The target is a bacterial ABM domain-containing protein. Its binding site spans helices, strands and a connecting loop, and the binder is a nanobody of 113 residues.

Target sequence: MFTVIYEFEVKEGREPAFREAWLALTRLIYWQAGSLGSRLHHTNTPGLMLGYAQWPSREHWRQAGTLNGPDTARARQRMGDCLLGSRVLHELDVAEDFLQSRAFAGGEMK

Starting nanobody: QVQLQESGGGLVQPGGSLRLSCAASGTISGLIRLGWYRQAPGKERELVASISHAGGTSYAESVEGRFTISRDNVKNTLYLQMNSLKPEDTAMYYCRDEFGSSWGQGTQVTVSS

Predicted complex (target, then binder):
Amino acid sequence: MFTVIYEFEVKEGREPAFREAWLALTRLIYWQAGSLGSRLHHTNTPGLMLGYAQWPSREHWRQAGTLNGPDTARARQRMGDCLLGSRVLHELDVAEDFLQSRAFAGGEMK
Amino acid sequence: QVQLQESGGGLVQPGGSLRLSCAASGTISGLIRLGWYRQAPGKERELVASISHAGGTSYAESVEGRFTISRDNVKNTLYLQMNSLKPEDTAMYYCRDEFGSSWGQGTQVTVSS
């Protein structure tokens, strides 16, 4: 599993529009490029947001960059219009995975 | 903020080639997506080519197979190789950090009929 961490510097007053555009683009990517999902985070710095995205492989991530349909292009433009800047912070391969959606139960696991 | 400056435009005959350059004032390796746009007189700017951080490229239908976008992260430069140029390719060409606020000043490409 391949993971990407993004940083977004959002223009003052543009966070709601940015979140809408980010969601629109992310939904298109799910359908077309086989994303494993993503999460957008607030940070403790005003205007700075952090994205987390999961992919089956780096090649799936590269292929997502080739999408160019009209809806994808519009979502990218709308997202870009909300930003002062952005970048890829990290490209990650999973070393160990101990995530789950429910809390772990008490006691020792074997 | 990365500042961008285009160069390499000029006058060329139909069927000719040009290579546009976009020099950045800072590091481009971490930028999520870079693109080339063009604007002909009386028309809106249109995206002609873009390239992602991972190297995924996309092209407008009108230039696919003729234009090639590339990036050199060491020289902090974006390129557009334009082959088989047509009069319809005449426009001011701009580079942009697509997920940022930076635009270049543009470089004129003129394809004589």

Numbering is sequential along each chain and follows no antibody scheme. Nothing here is measured in a lab: every structure and every outcome comes from computational prediction. Each step mutates the nanobody and is compared with the working design, the best one up to that point.

The binder bearing E98R is predicted to fall far short of the working design. E98, in CDR3, only grazes target G80, and with arginine there the complex cannot be modelled reliably. Reversing the charge near target R76 may cause repulsion.

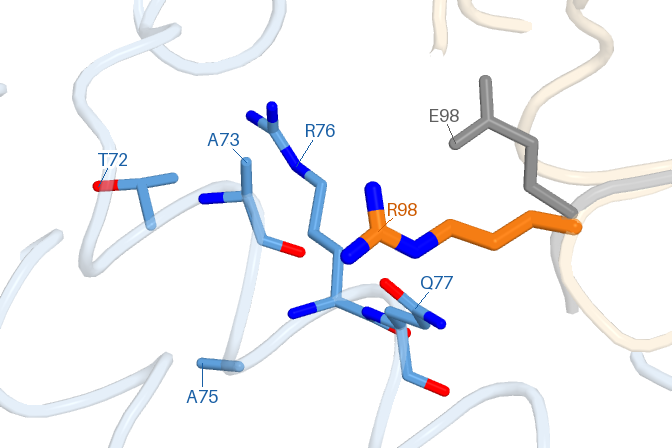
E98R laid onto the earlier design's pose near target R76 and Q77, with the old side chain gray, the new one orange and target residues blue. These views use one predicted model apiece and draw its polar contacts as dashes; the text counts only contacts that most of the models share.

Computed against the working design, A54V/T57S/R96T/G100D is strongly negative for binding. In CDR2, A54 rests against target W61 and R62, while T57 and CDR3's G100 skim the target and R96 makes no lasting contact. No dependable pose emerges, and the cause cannot be traced to one mutation.

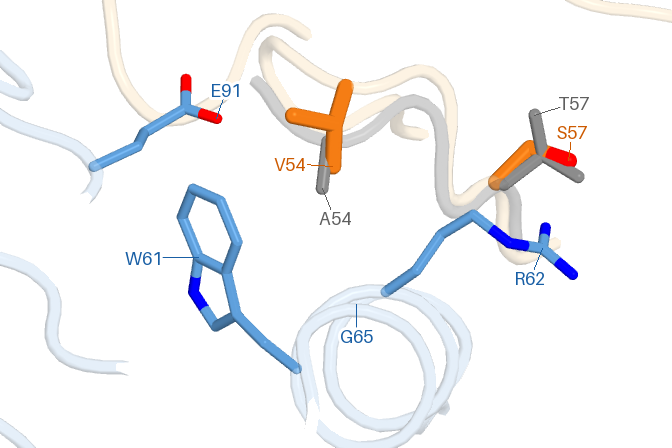
A54V and T57S with target W61, R62, G65 and E91.

G56H is expected to weaken binding greatly. This CDR2 glycine lies lightly against target R62, G65 and T66, and the variant has no convincing pose. Histidine may be too bulky, or the loop may need glycine's backbone freedom.

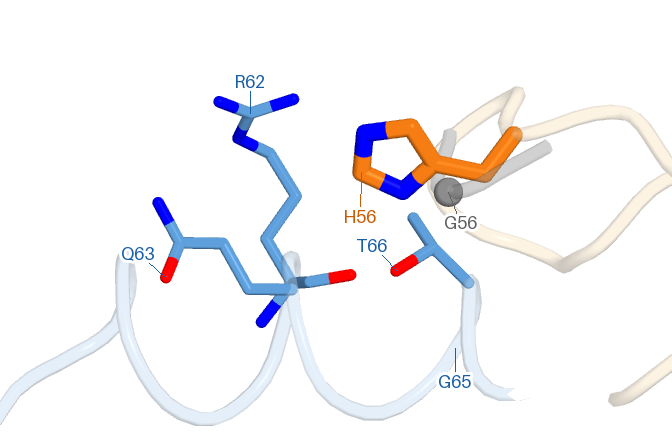
G56H with target R62, Q63, G65 and T66.

Consider G100Q. Relative to the working design, predicted affinity is sharply lowered. The glycine brushes target G80, L83 and L84, whereas glutamine holds no stable contact. CDR3 may have little room for a side chain here.

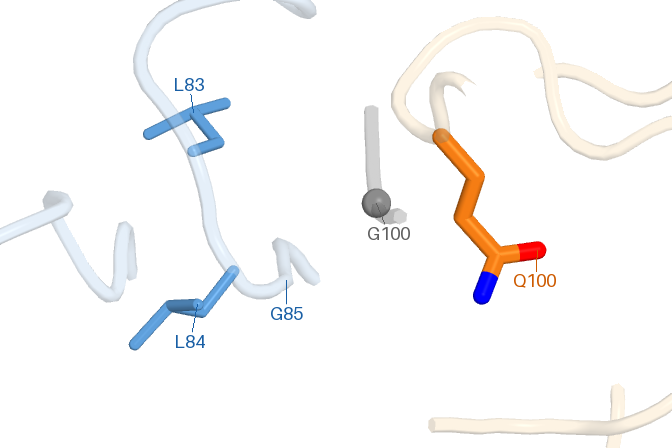
G100Q with target L83, L84 and G85.

L31G/S52T/Y59H/F99L amounts to a predicted setback. G31 remains peripheral and T52 settles against target G65, but H59 loses the backbone hydrogen bond to target N68, which binder S58 now bonds instead. L99 gains hydrogen bonds to target S86 while giving up phenylalanine's packing with G80 and L83. Binder H53 also slips off target W61 and E91, so the blame cannot be assigned.

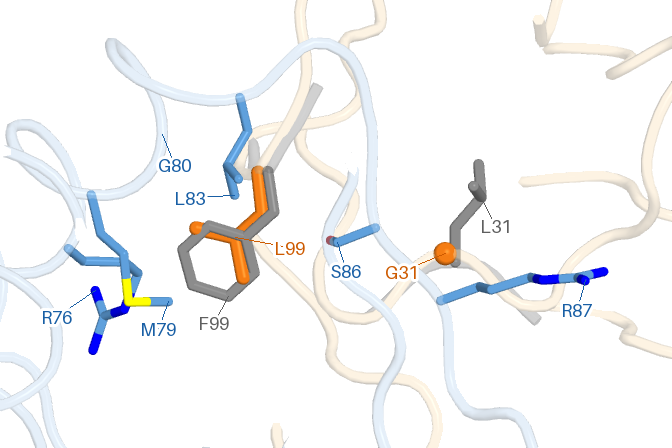
F99L and L31G with target R76, M79, G80, L83, S86 and R87.

In the model, R33F appears to boost binding, and it joins the working design. R33, in CDR1, hydrogen-bonds to the backbone of target G65 but sits close to the like charge of R76. Phenylalanine gives up that bond and still lies against R76, which now forms a hydrogen bond with binder S50 and a salt bridge with binder E98. Removing the repulsion probably lets R76 settle among these partners.

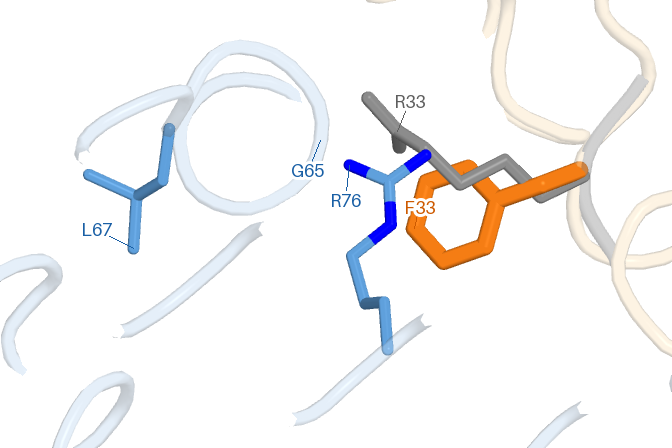
R33F with target G65, L67 and R76.

The binder bearing G30N is predicted to perform about like the working design, so G30 stays. Asparagine keeps CDR1's backbone hydrogen bond with target V88 and adds contact with R87, to no evident advantage.

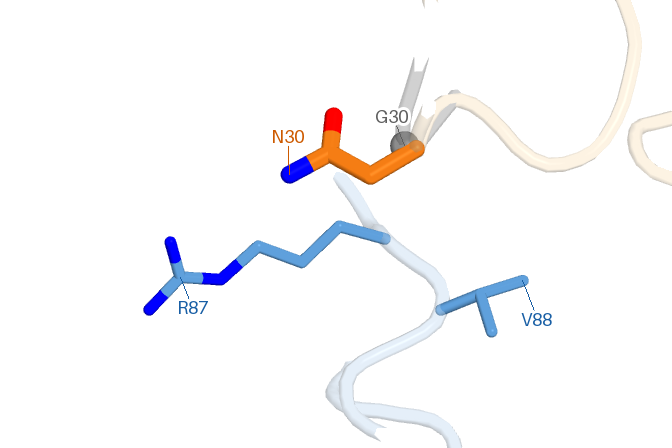
G30N with target R87 and V88.

The computed outcome of F33D is strongly negative for binding. Aspartate replaces the ring's packing with a salt bridge to target R76, but binder S50 and E98 both lose their bonds to that arginine. A direct charge pair seems a poor substitute for a ring flanked by polar partners.

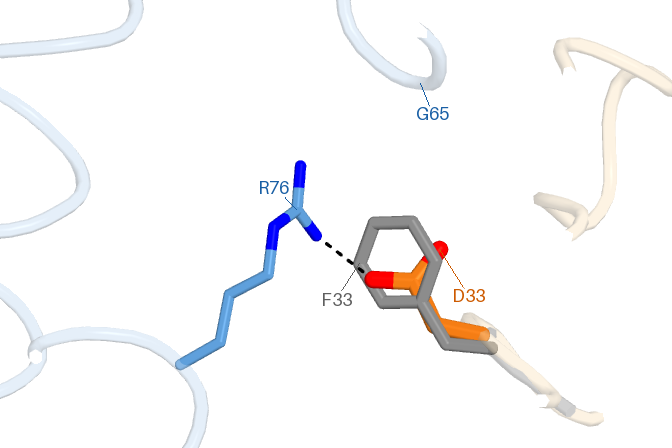
F33D with target G65 and R76.

T57H is expected to leave binding about as is, and it is not kept. Threonine just reaches target T66 and histidine only skims G65 and T66, as fits a position on the rim.

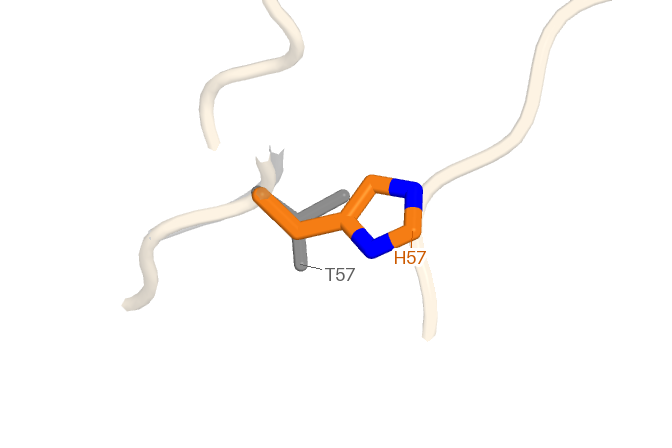
T57H, with no target residue close enough to be drawn.

Consider I32T/G56V/S58T/Y59Q. Predicted affinity drops far below that of the working design. Before the change, I32 nestles among target Y6, F8, S86 and R87, while S58 and Y59 hold the loop around N68. Afterward there is no reliable pose. A more polar residue 32 and the loss of glycine 56 are both plausible causes, though neither is isolated.

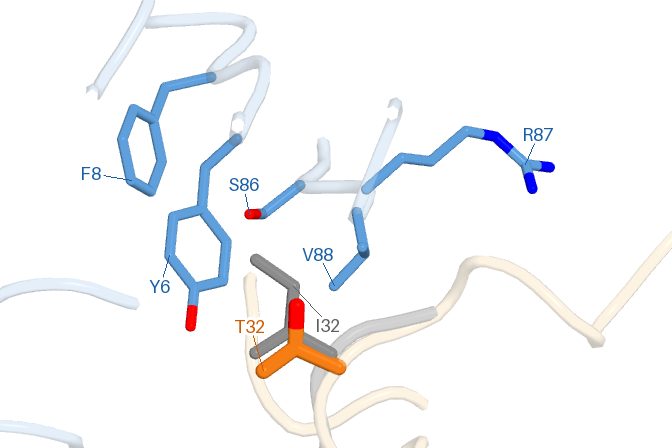
I32T with target Y6, F8, S86, R87 and V88.

F99Y comes out as a major predicted setback. In the working design, F99 lies against target M79, G80, L83 and S86 and shares a backbone hydrogen bond with G85. Tyrosine touches R76, M79 and L83 but loses the rest. The bonds from binder S50 and E98 to R76 also go, although binder R96 gains a salt bridge with target D81. The added hydroxyl probably fits this largely nonpolar patch badly.

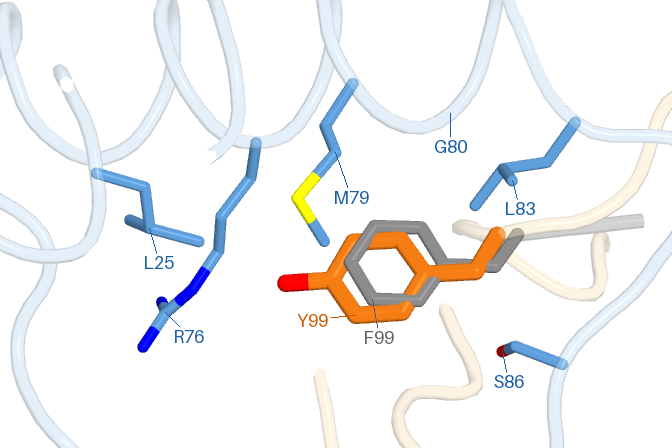
F99Y with target L25, R76, M79, G80, L83 and S86.

By prediction, H53S appears to boost binding, and it is carried forward alongside F33. The CDR2 histidine contacts target W61, V88 and E91 and hydrogen-bonds to E91, while serine only brushes W61 and V88. Binder S58 also loses contact with target T66. These losses do not explain the gain, though a smaller residue may relieve crowding.

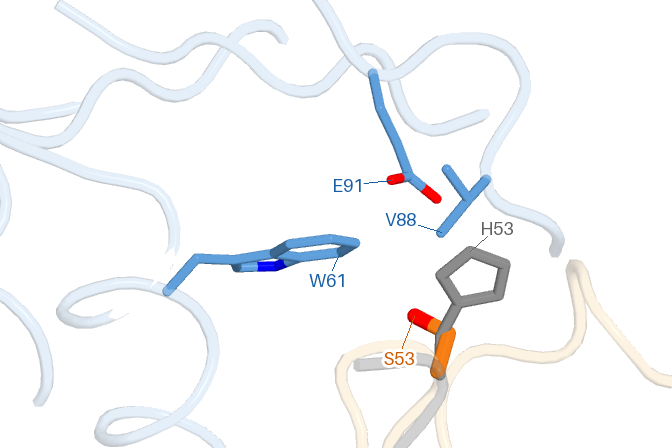
H53S with target W61, V88 and E91.

The binder bearing I32F is predicted to underperform the working design. Phenylalanine keeps isoleucine's contacts with target Y6, F8, S86 and R87 and reaches V88 too. Despite the wider contact, the ring may be too large for this spot.

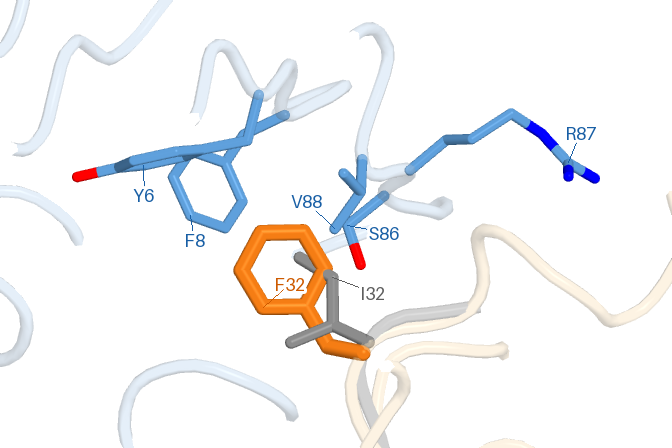
I32F with target Y6, F8, S86, R87 and V88.

Computed against the working design, G30M/S52N/T57Y/F99M is strongly negative for binding. M30 adds contact with target R87, N52 meets G65, and Y57 stays on the rim. M99 touches target R76, M79 and L83 and bonds to S86, but loses the G80 contact and the G85 backbone bond. That resembles the losses with F99Y, although the other mutations may contribute.

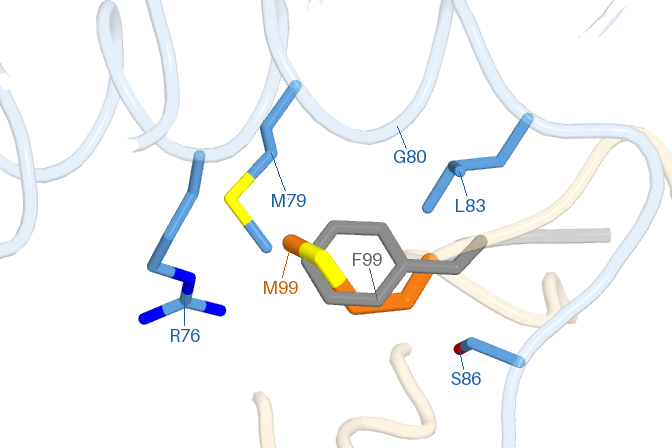
F99M with target R76, M79, G80, L83 and S86.

S58G is expected to weaken binding. Serine sits against target N68, which glycine hardly reaches. The lost contact, or a looser CDR2 backbone, could account for the decline.

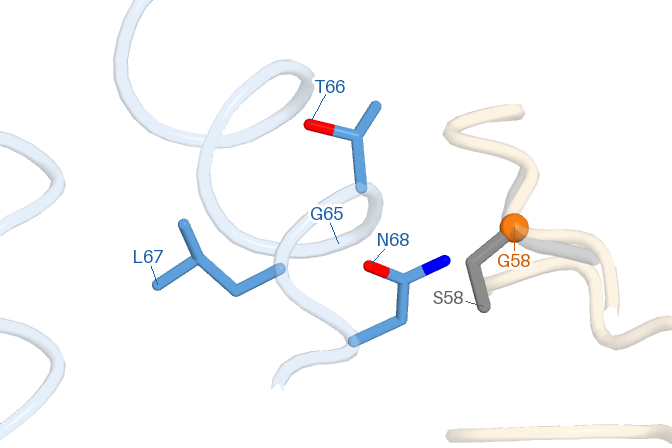
S58G with target G65, T66, L67 and N68.

Consider G30S/L31V/T57V/G100Y. Predicted affinity is greatly lowered. G30 supplies the backbone bond to target V88 and the other positions touch only lightly, yet the variant cannot be placed with confidence. Given G100Q, tyrosine at 100 is a reasonable suspect.

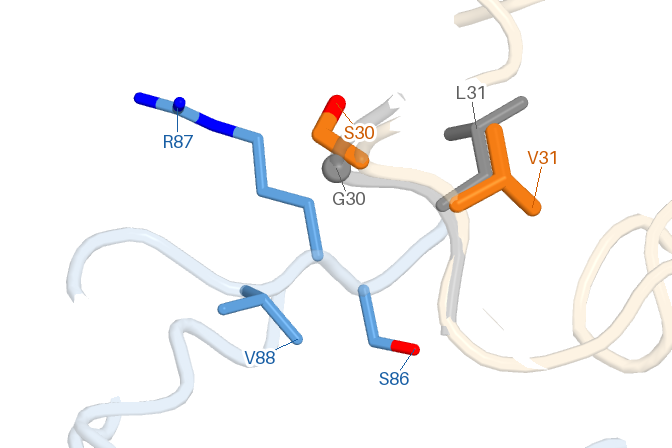
G30S and L31V with target S86, R87 and V88.

G30N/I32V/F33Y/G55E amounts to a predicted improvement, and all its mutations enter the working design. N30 keeps the backbone bond with target V88 and adds packing and hydrogen bonds with R87 and V88. V32 retains target Y6, S86 and R87 but lets go of F8, Y33 stays against R76, and E55 only grazes R62. Binder T27 and L31 now engage target R87, and binder S53 rests against W61. A closer fit of CDR1 along the strand may explain the gain, but G30N alone was neutral and no single mutation can take the credit.

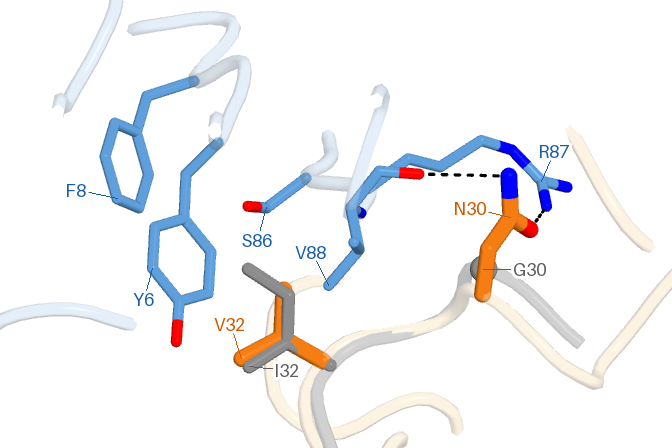
I32V and G30N with target Y6, F8, S86, R87 and V88.

In the model, L31P/V32I/Y33E/T57A appears to compromise binding severely. I32 regains target F8, E33 forms a salt bridge with R76, and A57 remains marginal. However, P31 loosens its contact with target R87, and binder T27 and N30 lose their hold on it. New bonds from binder R96 and F99 do not compensate. Proline may distort CDR1, and the acid at 33 recalls F33D.

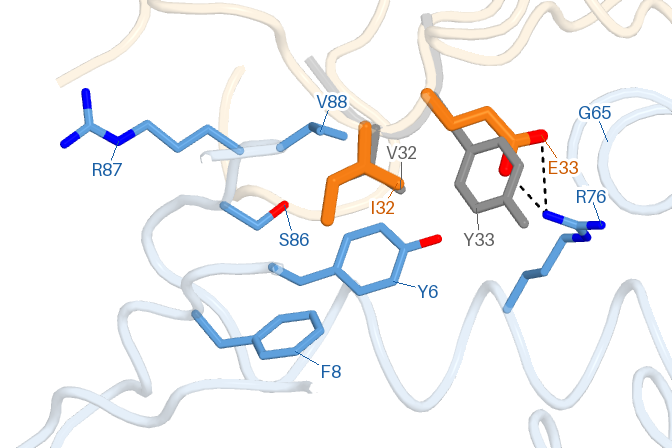
V32I and Y33E with target Y6, F8, G65, R76, S86, R87 and V88.

The binder bearing Y33D/E98N/F99V/G100F is predicted to do far worse than the working design, and it has no trustworthy pose. The mutations remove the ring and the acid that flank target R76, shrink the residue lying against M79 and L83, and replace glycine 100. Any of these could be responsible.

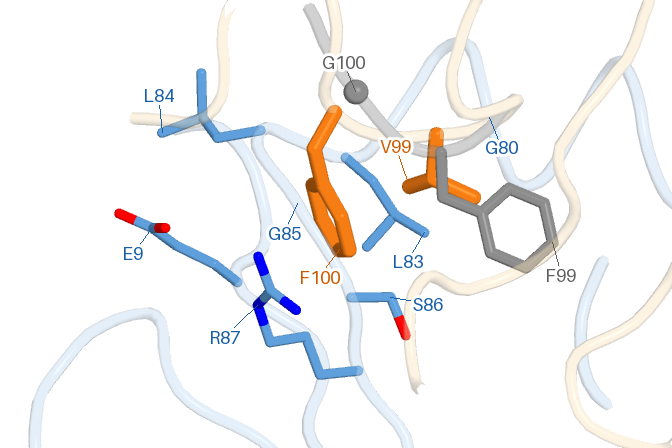
F99V and G100F laid onto the earlier design's pose near target G80, L83, L84, G85, S86 and R87.

The best design overall carries G30N/I32V/R33Y/H53S/G55E relative to the start. It is predicted to bind far better than the starting nanobody, and its interface is modelled with confidence.

Final nanobody: QVQLQESGGGLVQPGGSLRLSCAASGTISNLVYLGWYRQAPGKERELVASISSAEGTSYAESVEGRFTISRDNVKNTLYLQMNSLKPEDTAMYYCRDEFGSSWGQGTQVTVSS

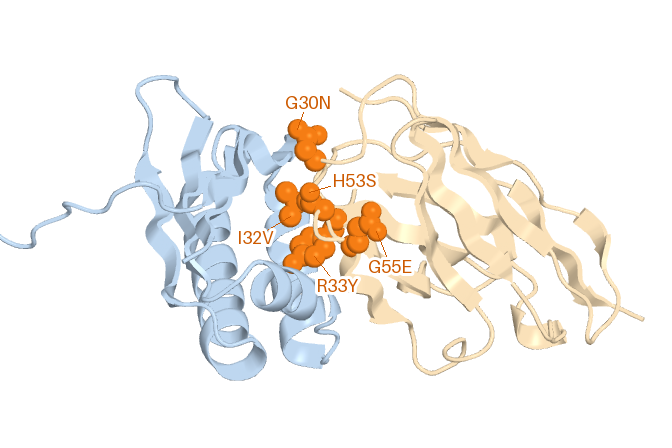
The whole final complex, with the target pale blue, the binder pale orange and side chains that differ from the start as orange spheres.

Around target R76, the predictions favor an aromatic residue at binder position 33, supported by a hydrogen bond from S50 and a salt bridge from E98. They disfavor either charge at 33 and arginine at 98. Against target M79, G80 and L83, they favor phenylalanine at 99 followed by glycine at 100. Every variant replacing either scores lower, though only F99Y and G100Q isolate the effect.

Along target S86 to V88, the predictions favor a CDR1 that keeps its backbone bond to V88, with valine or isoleucine at 32 rather than phenylalanine. N30 and L31 hold target R87 in the best design, although their separate worth is uncertain. In CDR2, they favor small residues: serine at 53 beside target W61, glycine rather than histidine at 56, and serine rather than glycine at 58, with Y59 bonding to N68. Position 57 appears to tolerate more bulk. Elsewhere, avoid adding size or charge merely to make a contact, since the predictions often penalize a new interaction that displaces those around R76 or along the strand.